Interviewer: The target is a ModE family transcriptional regulator from Arcobacteraceae, or possibly one domain of it: MENKYNIGGQIWVQKDGGNFMGPGRINLLEKLIENNNLKVAAKKANIEYEVALKNIVSINKIANEPLAIKDSSNEQLYTITSYGKKIIQTYKELKKEHEQFLEQINIKFEKKLLDSK

The starting design is a 94-residue minibinder: GRITIRVPRGPAGEALIQISVSNDEDSEVKESDAELDAIAKRVQRIAQRTAKDLGINADVALEPNHTVTIMIGRRDVPKLDALLRRIRRAVRSL

Predicted structure:
């Protein structure tokens, strides 16, 4: 009989009781790196432009440094900062480590079920 | 399709809202994977807009298996009931 259990999990980074970074905001920021126009990035992330803008403002407010800087001549254009790229990379590396840990736990869970007395 | 909502809590008082879109097992009409995805994307947009309108700092993501997650920190948990009521109302017509 095949074991269909699958152990899941996800990472959200919080600061002072509020959300800073998670799978939704990471996806938006990645789209913004691919296309520096926030309206285009928001569409690709399936987020209304006004909501995407609020997310960027919130992230920048919570962070020690801005993650995305608005262009002076075009309000829709944003550049991800060096700090922002570091935050994104750090989150993705830790998410990968977390996924590897969950995989180890899932193997242990299924083994314990087979080792029943 | 059928929309189910679960709200597990975290150890630091945060709340995770999980909204899953699936086929109704009792329905003779089954929606394709693409149709379920379209509904989940509409749910994602609703969740994002609703959180913004209520001033909630949320992380909203579309996850595999037609699931939308909404993470809110402990500071916004007092607004959880209002958020859920509006989301349930908005998705009822999907």
């Amino acid at each position: 009989m095949e074991n269909k259990y699958n152990i899941g999990g996800q990472i959200w980074v919080q600061k002072d009781g509020g959300n800073f970074m998670g799978p939704g905001r990471i996806n938006l920021l990645e789209k913004l790196i691919e296309n520096n126009n926030l309206k285009v990035a928001a569409k690709k992330a399936n987020i209304e432009y006004e909501v995407a803008l609020k997310n960027i403002v919130s992230i920048n407010k919570i962070a020690n440094e801005p993650l995305a800087i608005k262009d002076s001549s075009n309000e829709q254009l944003y550049t991800i900062t060096s700090y922002g790229k570091k935050i994104i990379q750090t989150y993705k590396e830790l998410k990968k480590e977390h996924e590897q840990f969950l995989e180890q736990i899932n193997i242990k869970f299924e083994k314990k079920l087979l080792d029943s007395k | 399709g059928r929309i189910t909502i679960r709200v597990p809590r975290g150890p630091a008082g945060e709340a995770l809202i999980q909204i899953s879109v699936s086929n109704d097992e009792d329905s003779e009409v089954k929606e394709s994977d693409a149709e379920l995805d379209a509904i989940a994307k509409r749910v994602q947009r609703i969740a994002q807009r609703t959180a913004k309108d209520l001033g909630i700092n949320a992380d909203v993501a579309l996850e595999p298996n037609h699931t939308v997650t909404i993470m809110i920190g402990r500071r916004d948990v007092p607004k959880l009931d209002a958020l859920l009521r509006r989301i349930r109302r908005a998705v009822r017509s999907l």

Where do they meet?

Designer: Along two patches. The binder's strands and nearby residues lie against the target's Trp12, Asn19 and Gly22 to Arg25, where a helix begins. The binder's first helix faces the target's stretch from Ala45 to Lys54, including the acidic Glu48 and Glu50. All structures here are computed, and every verdict on binding comes from a predicted interface score, not a measurement. Each design is compared with the template, the best one so far.

Interviewer: What happens with Gln48 to Ile and Arg49 to Glu, in the binder's first helix?

Designer: The design underperforms badly in silico, with no reliable placement on the target. In the template, Gln48 rests against the target's Val51, and Arg49 forms salt bridges with its Glu48 and Glu50. An acid facing those acids plausibly repels them, though the two mutations aren't separated.

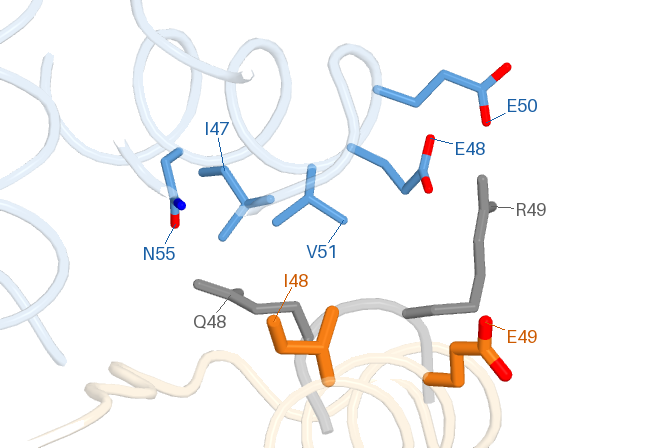
Gln48 to Ile and Arg49 to Glu near the target's Glu48, Glu50 and Val51, with old side chains gray, new ones orange and target residues blue. Only one of the repeated predictions is pictured each time, with dashes for its possible hydrogen bonds; the discussion ignores those that don't recur across predictions.

Interviewer: And Ala61 to Arg, in the third strand, with Arg74 to Lys, in the second helix?

Designer: That is far inferior by the score, and its docking is uncertain. Ala61 sits against the target's Pro23, and Arg74 against its Gly17. A long, charged arginine may not fit where a methyl group did, but either mutation could be responsible.

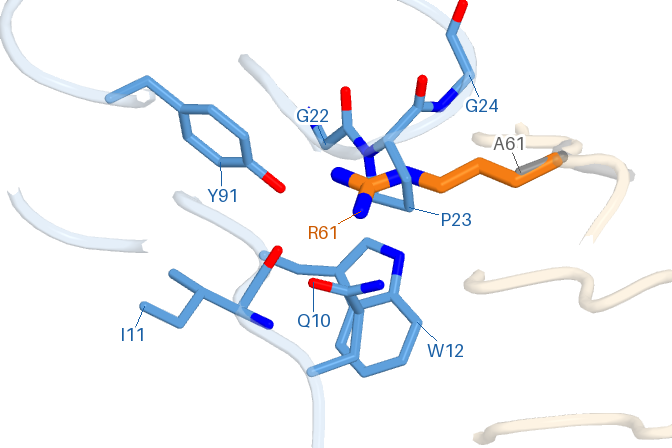
Ala61 to Arg, laid onto the earlier design's pose, near the target's Trp12, Gly22, Pro23 and Gly24.

Interviewer: How about Met71 to Phe, in the fourth strand?

Designer: It outperforms the template in silico and replaces it. Methionine touches the target's Trp12 and makes a backbone hydrogen bond to Asn19. Phenylalanine loses that bond but lies against Trp12, Gln14 and Asn19, while the binder's Ala58 and Arg74 gain backbone hydrogen bonds to Asn19 and Gln14, respectively. The broad ring seems to cover this strand surface well.

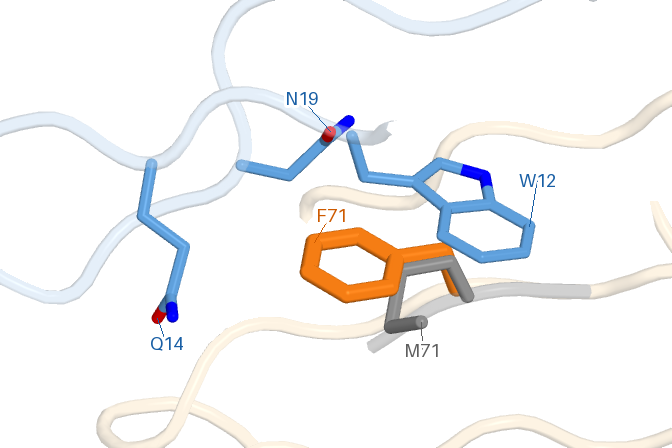
Met71 to Phe beside the target's Trp12, Gln14 and Asn19.

Interviewer: What of Gln48 to His with Arg49 to Val?

Designer: The design is about level by the score, so the template stays. Histidine keeps glutamine's contacts with the target's Ile47 and Val51. Valine gives up the salt bridges and only grazes the surface, but the binder's Arg45 now pairs with the target's Glu48, which may compensate. Arg49 is evidently dispensable in this setting.

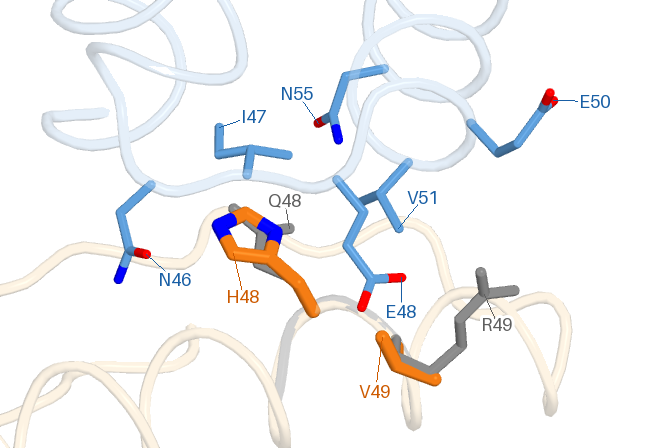
Gln48 to His and Arg49 to Val near the target's Ile47, Glu48, Glu50 and Val51.

Interviewer: What does Phe71 to Leu do?

Designer: It underperforms in silico. Leucine still reaches the target's Trp12 and Asn19, with a backbone hydrogen bond to the latter, but misses Gln14. The binder's Leu16 and Asp59 also lose touch with Trp12, although its Glu14 moves in. The smaller, branched side chain probably supports the packing around the tryptophan less well.

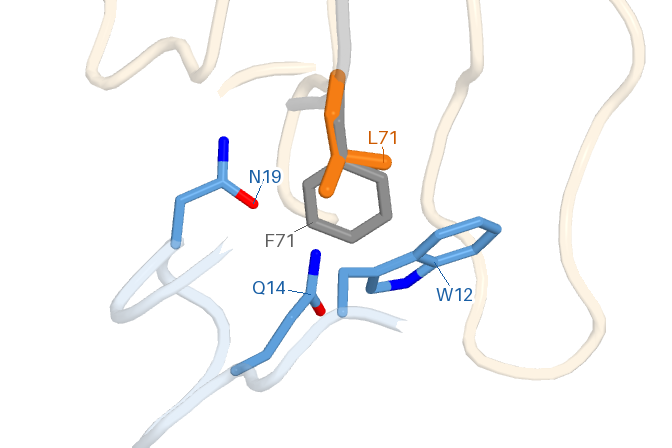
Phe71 to Leu beside the target's Trp12, Gln14 and Asn19.

Interviewer: And Arg45 to Glu, in the first helix?

Designer: By the score, that is much inferior. Arginine both touches and hydrogen-bonds to the target's Asn46. Glutamate keeps only the touch, and the binder's Lys52 slips away from the target's Lys54. Losing arginine's reach and hydrogen bond probably matters, and a negative charge near the target's Glu48 may add to the cost.

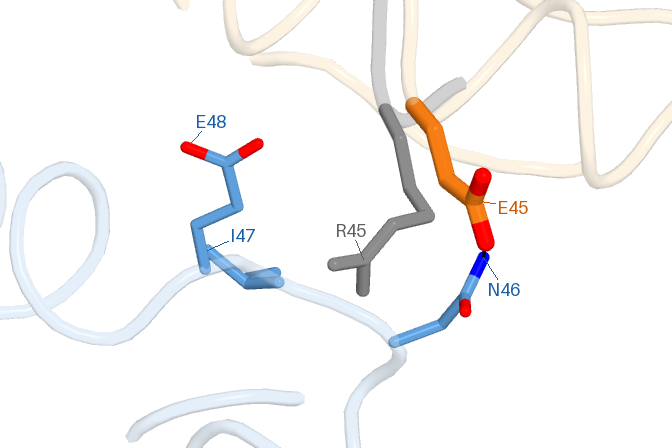
Arg45 to Glu near the target's Asn46, Ile47 and Glu48.

Interviewer: How does Arg74 to Tyr fare?

Designer: It roughly ties with the template in silico and isn't kept. Both residues lie against the target's Gly17 and use their backbone to hydrogen-bond with Gln14 and Gly17. Main-chain bonds can survive a change of side chain, which likely explains the tolerance.

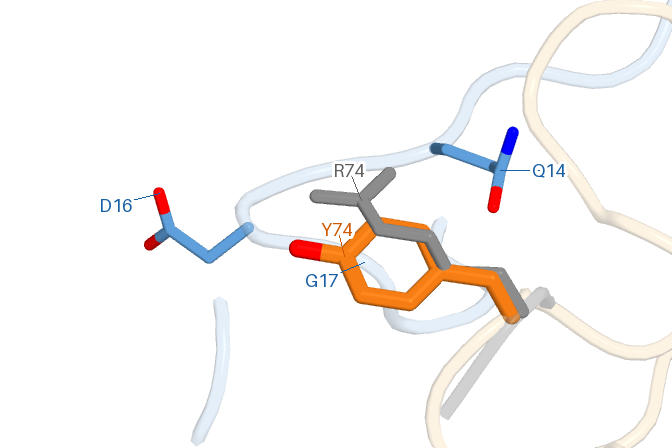
Arg74 to Tyr beside the target's Gln14, Asp16 and Gly17.

Interviewer: What about Asp59 to Ser, in the third strand?

Designer: The design underperforms by a wide margin in silico, and the prediction cannot settle on a pose. Aspartate nestles against the target's Trp12 and hydrogen-bonds to the backbone of Gly22, Gly24 and Arg25. The start of a helix exposes amide NH groups that suit a carboxylate, and a short, neutral serine presumably cannot cap them in the same way.

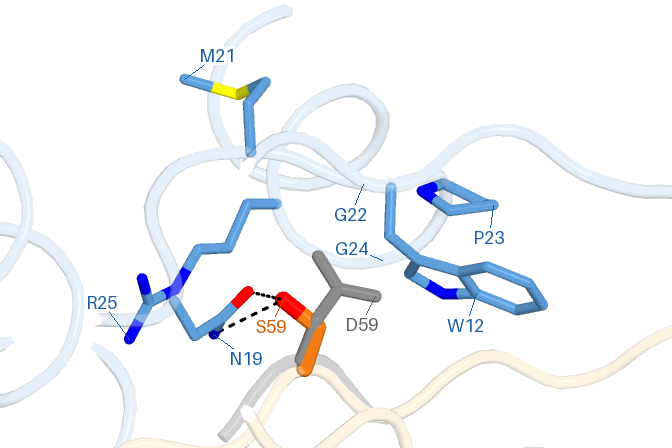
Asp59 to Ser near the target's Trp12 and Gly22 to Arg25.

Interviewer: And Asp59 to Glu?

Designer: It too is far inferior by the score. Glutamate keeps the same hydrogen bonds and adds contact with the target's Pro23 and Arg25, so the local contacts don't explain the drop. Farther off, the binder's Gln48 leaves the target's Ile47. Perhaps the extra methylene strains the fit or shifts the binder.

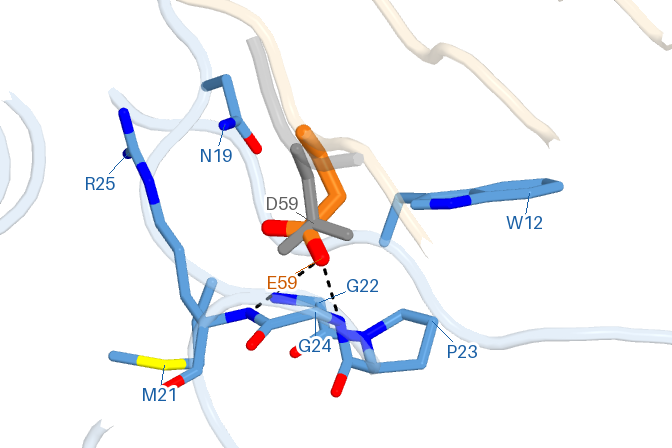
Asp59 to Glu near the target's Trp12 and Gly22 to Arg25.

Interviewer: What comes of Leu16 to Glu, in the second strand, with Lys41 to Tyr, in the first helix?

Designer: The pair underperforms in silico. Leucine touches the target's Trp12, whereas glutamate finds no lasting partner. Tyrosine retains lysine's backbone hydrogen bond to the target's Asn46 and leans against that residue. Elsewhere contacts reshuffle, with the binder's Asp59 leaving Trp12 and Phe71 leaving Gln14. I suspect the lost hydrophobic contact, but neither mutation is tested alone.

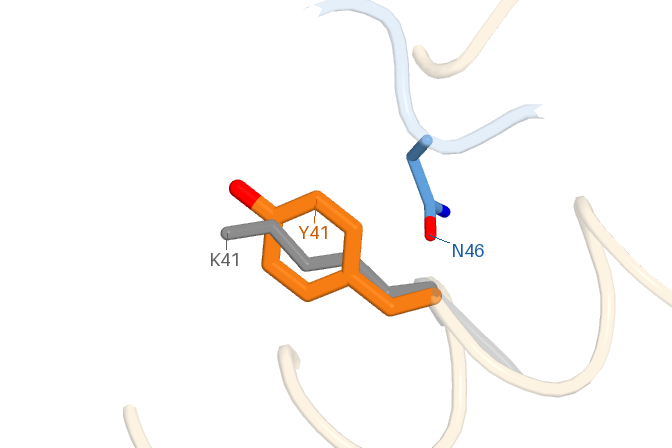
Lys41 to Tyr beside the target's Asn46.

Interviewer: And Leu16 to Trp?

Designer: That design is inferior by the score. Tryptophan touches the target's Trp12 just as leucine does, so the contacts offer no explanation. The bulkier ring may simply fit less comfortably.

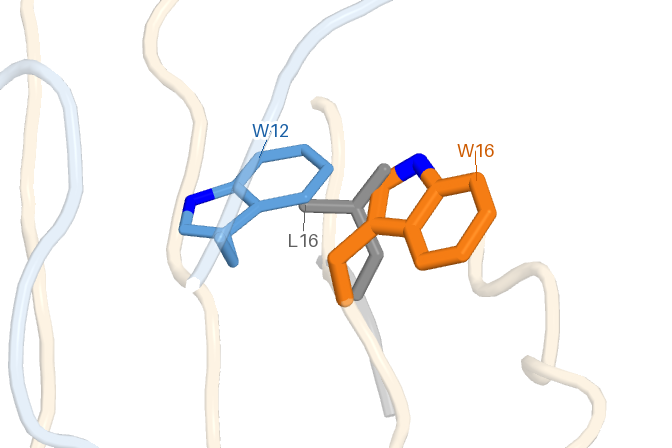
Leu16 to Trp beside the target's Trp12.

Interviewer: What about Leu16 to Met with Arg45 to Ala?

Designer: In silico, it underperforms heavily. Methionine preserves the contact with the target's Trp12, but alanine loses hold of Asn46, and the binder's Lys52 again parts from the target's Lys54. The resemblance to Arg45 to Glu points toward the missing arginine, without clearing the methionine.

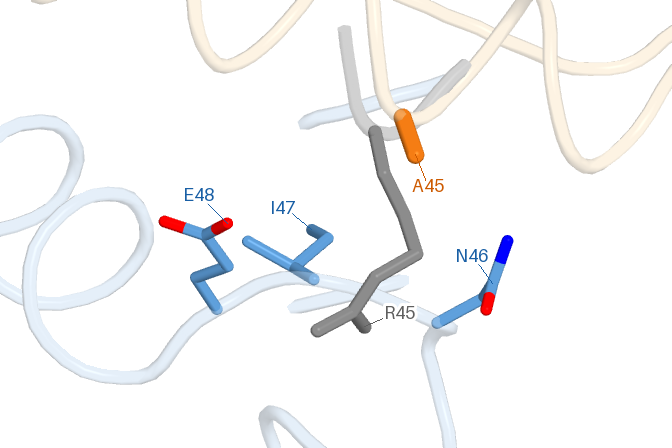
Arg45 to Ala near the target's Asn46, Ile47 and Glu48.

Interviewer: How does Lys52 to Tyr, in the first helix, turn out?

Designer: It is superior by the score and becomes the template, with Phe71 still in place. Tyrosine keeps lysine's contacts with the target's Glu50, Val51 and Lys54, and adds a hydrogen bond to Glu50. The ring probably offers a firmer surface than a flexible lysine, and it removes a positive charge from beside Lys54.

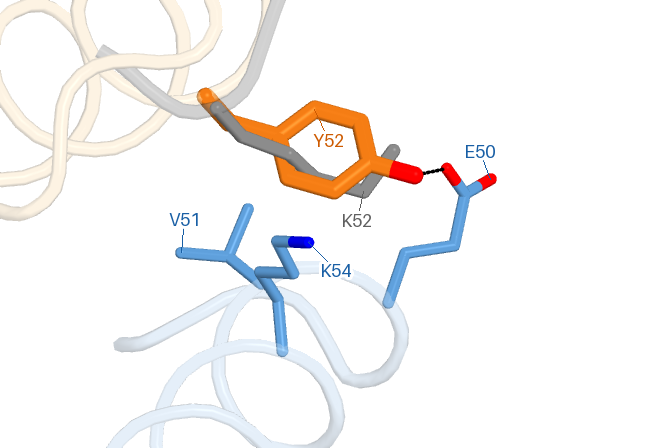
Lys52 to Tyr against the target's Glu50, Val51 and Lys54.

Interviewer: And Gln48 to Ser with Phe71 to Met?

Designer: The combination outperforms the template in silico, and both mutations carry forward. Serine only brushes the target's Ile47 and Val51, where glutamine made fuller contact. Methionine restores the starting arrangement, touching Trp12 and bonding through its backbone to Asn19. The binder's Asn57 regains a backbone bond to Asn19, while Ala58 loses its own and Arg74 loses the one to Gln14. These trades don't clearly explain the gain. Phenylalanine beat methionine earlier, so serine may help, or the preference may depend on context; neither is isolated here.

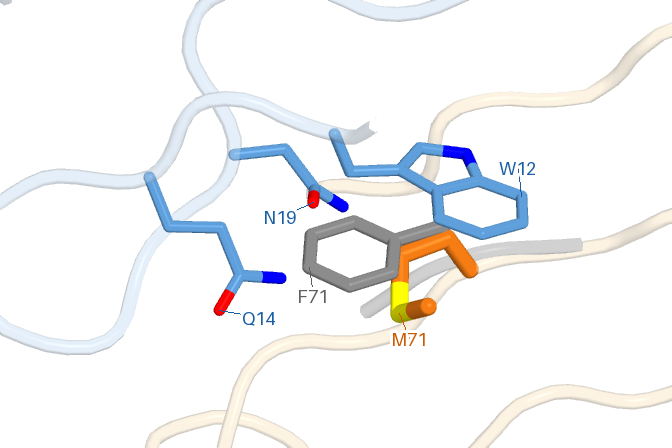
Phe71 to Met beside the target's Trp12, Gln14 and Asn19.

Interviewer: What happens with Asp59 to Leu?

Designer: It is inferior to the template by the score. Leucine touches the target's Trp12, Asn19, Met21 and Arg25, but its side chain cannot hydrogen-bond to the start of the helix. The binder's Arg74 also loses its hold on Gly17, and Asn57 its packing against Asn19. Hydrophobic contact apparently doesn't make up for aspartate's polar fit.

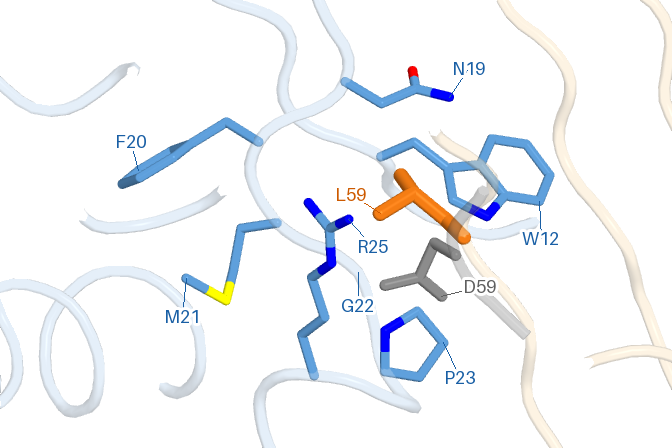
Asp59 to Leu among the target's Trp12, Asn19, Met21 and Arg25.

Interviewer: And Gln44 to Trp, in the first helix, with Asp59 to Met?

Designer: The design strongly underperforms in silico and has no dependable bound arrangement. Gln44 hydrogen-bonds to the target's Asn46 and the backbone of Ala45, while Asp59 caps the helix. Large, mostly nonpolar residues would probably disrupt both anchors, though their shares of the loss are unknown.

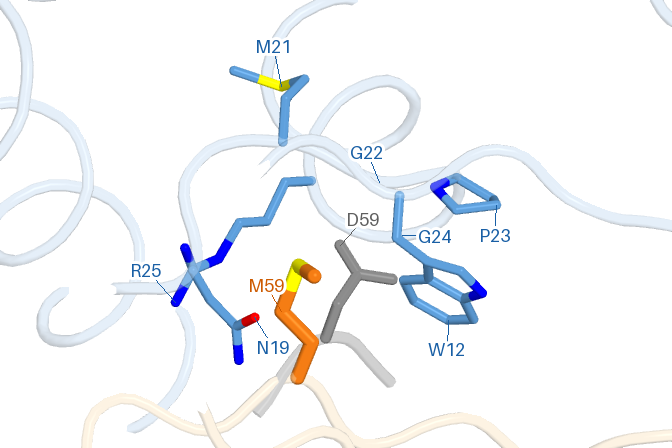
Asp59 to Met near the target's Trp12 and Gly22 to Arg25.

Interviewer: Which design is best overall?

Designer: The one carrying Gln48 to Ser and Lys52 to Tyr, with position 71 back at methionine. It is far superior to the start by the score, and its interface is predicted with confidence. Tyr52 still lies against the target's Glu50, Val51 and Lys54, though its hydrogen bond to Glu50 is absent from this model.

Its sequence is: GRITIRVPRGPAGEALIQISVSNDEDSEVKESDAELDAIAKRVQRIASRTAYDLGINADVALEPNHTVTIMIGRRDVPKLDALLRRIRRAVRSL

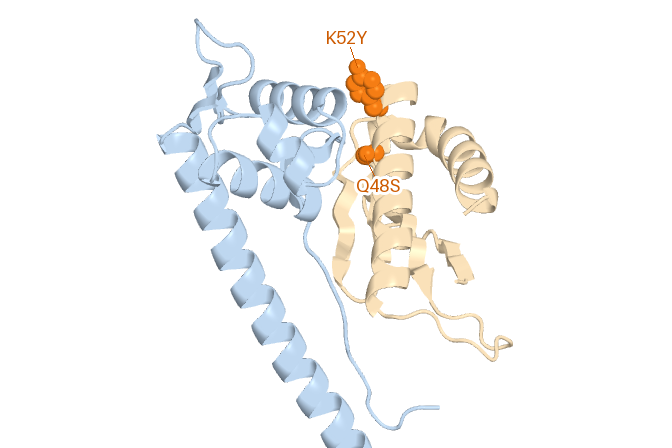
The whole final complex, with the target pale blue, the binder pale orange, and the side chains changed from the start, Ser48 and Tyr52, as orange spheres.

Interviewer: So what does this target want from a binder?

Designer: The predictions favor aspartate at binder position 59, capping the target's backbone from Gly22 to Arg25; even glutamate is a poor substitute. Around the target's Trp12, they favor leucine at 16 and methionine or phenylalanine at 71, depending on context. In the first helix, they favor arginine at 45 against the target's Asn46 and tyrosine at 52 across Glu50, Val51 and Lys54, with a small serine acceptable at 48. The best design also keeps Gln44 bonded to Asn46, Asn57 bonded to Asn19 and Arg25, and a small Ala61 against Pro23, though none is tested alone. Positions 49 and 74 allow some variation. The predictions argue against replacing Asp59 or Arg45, putting tryptophan at 16 or leucine at 71, and pointing acids toward the target's Glu48 and Glu50.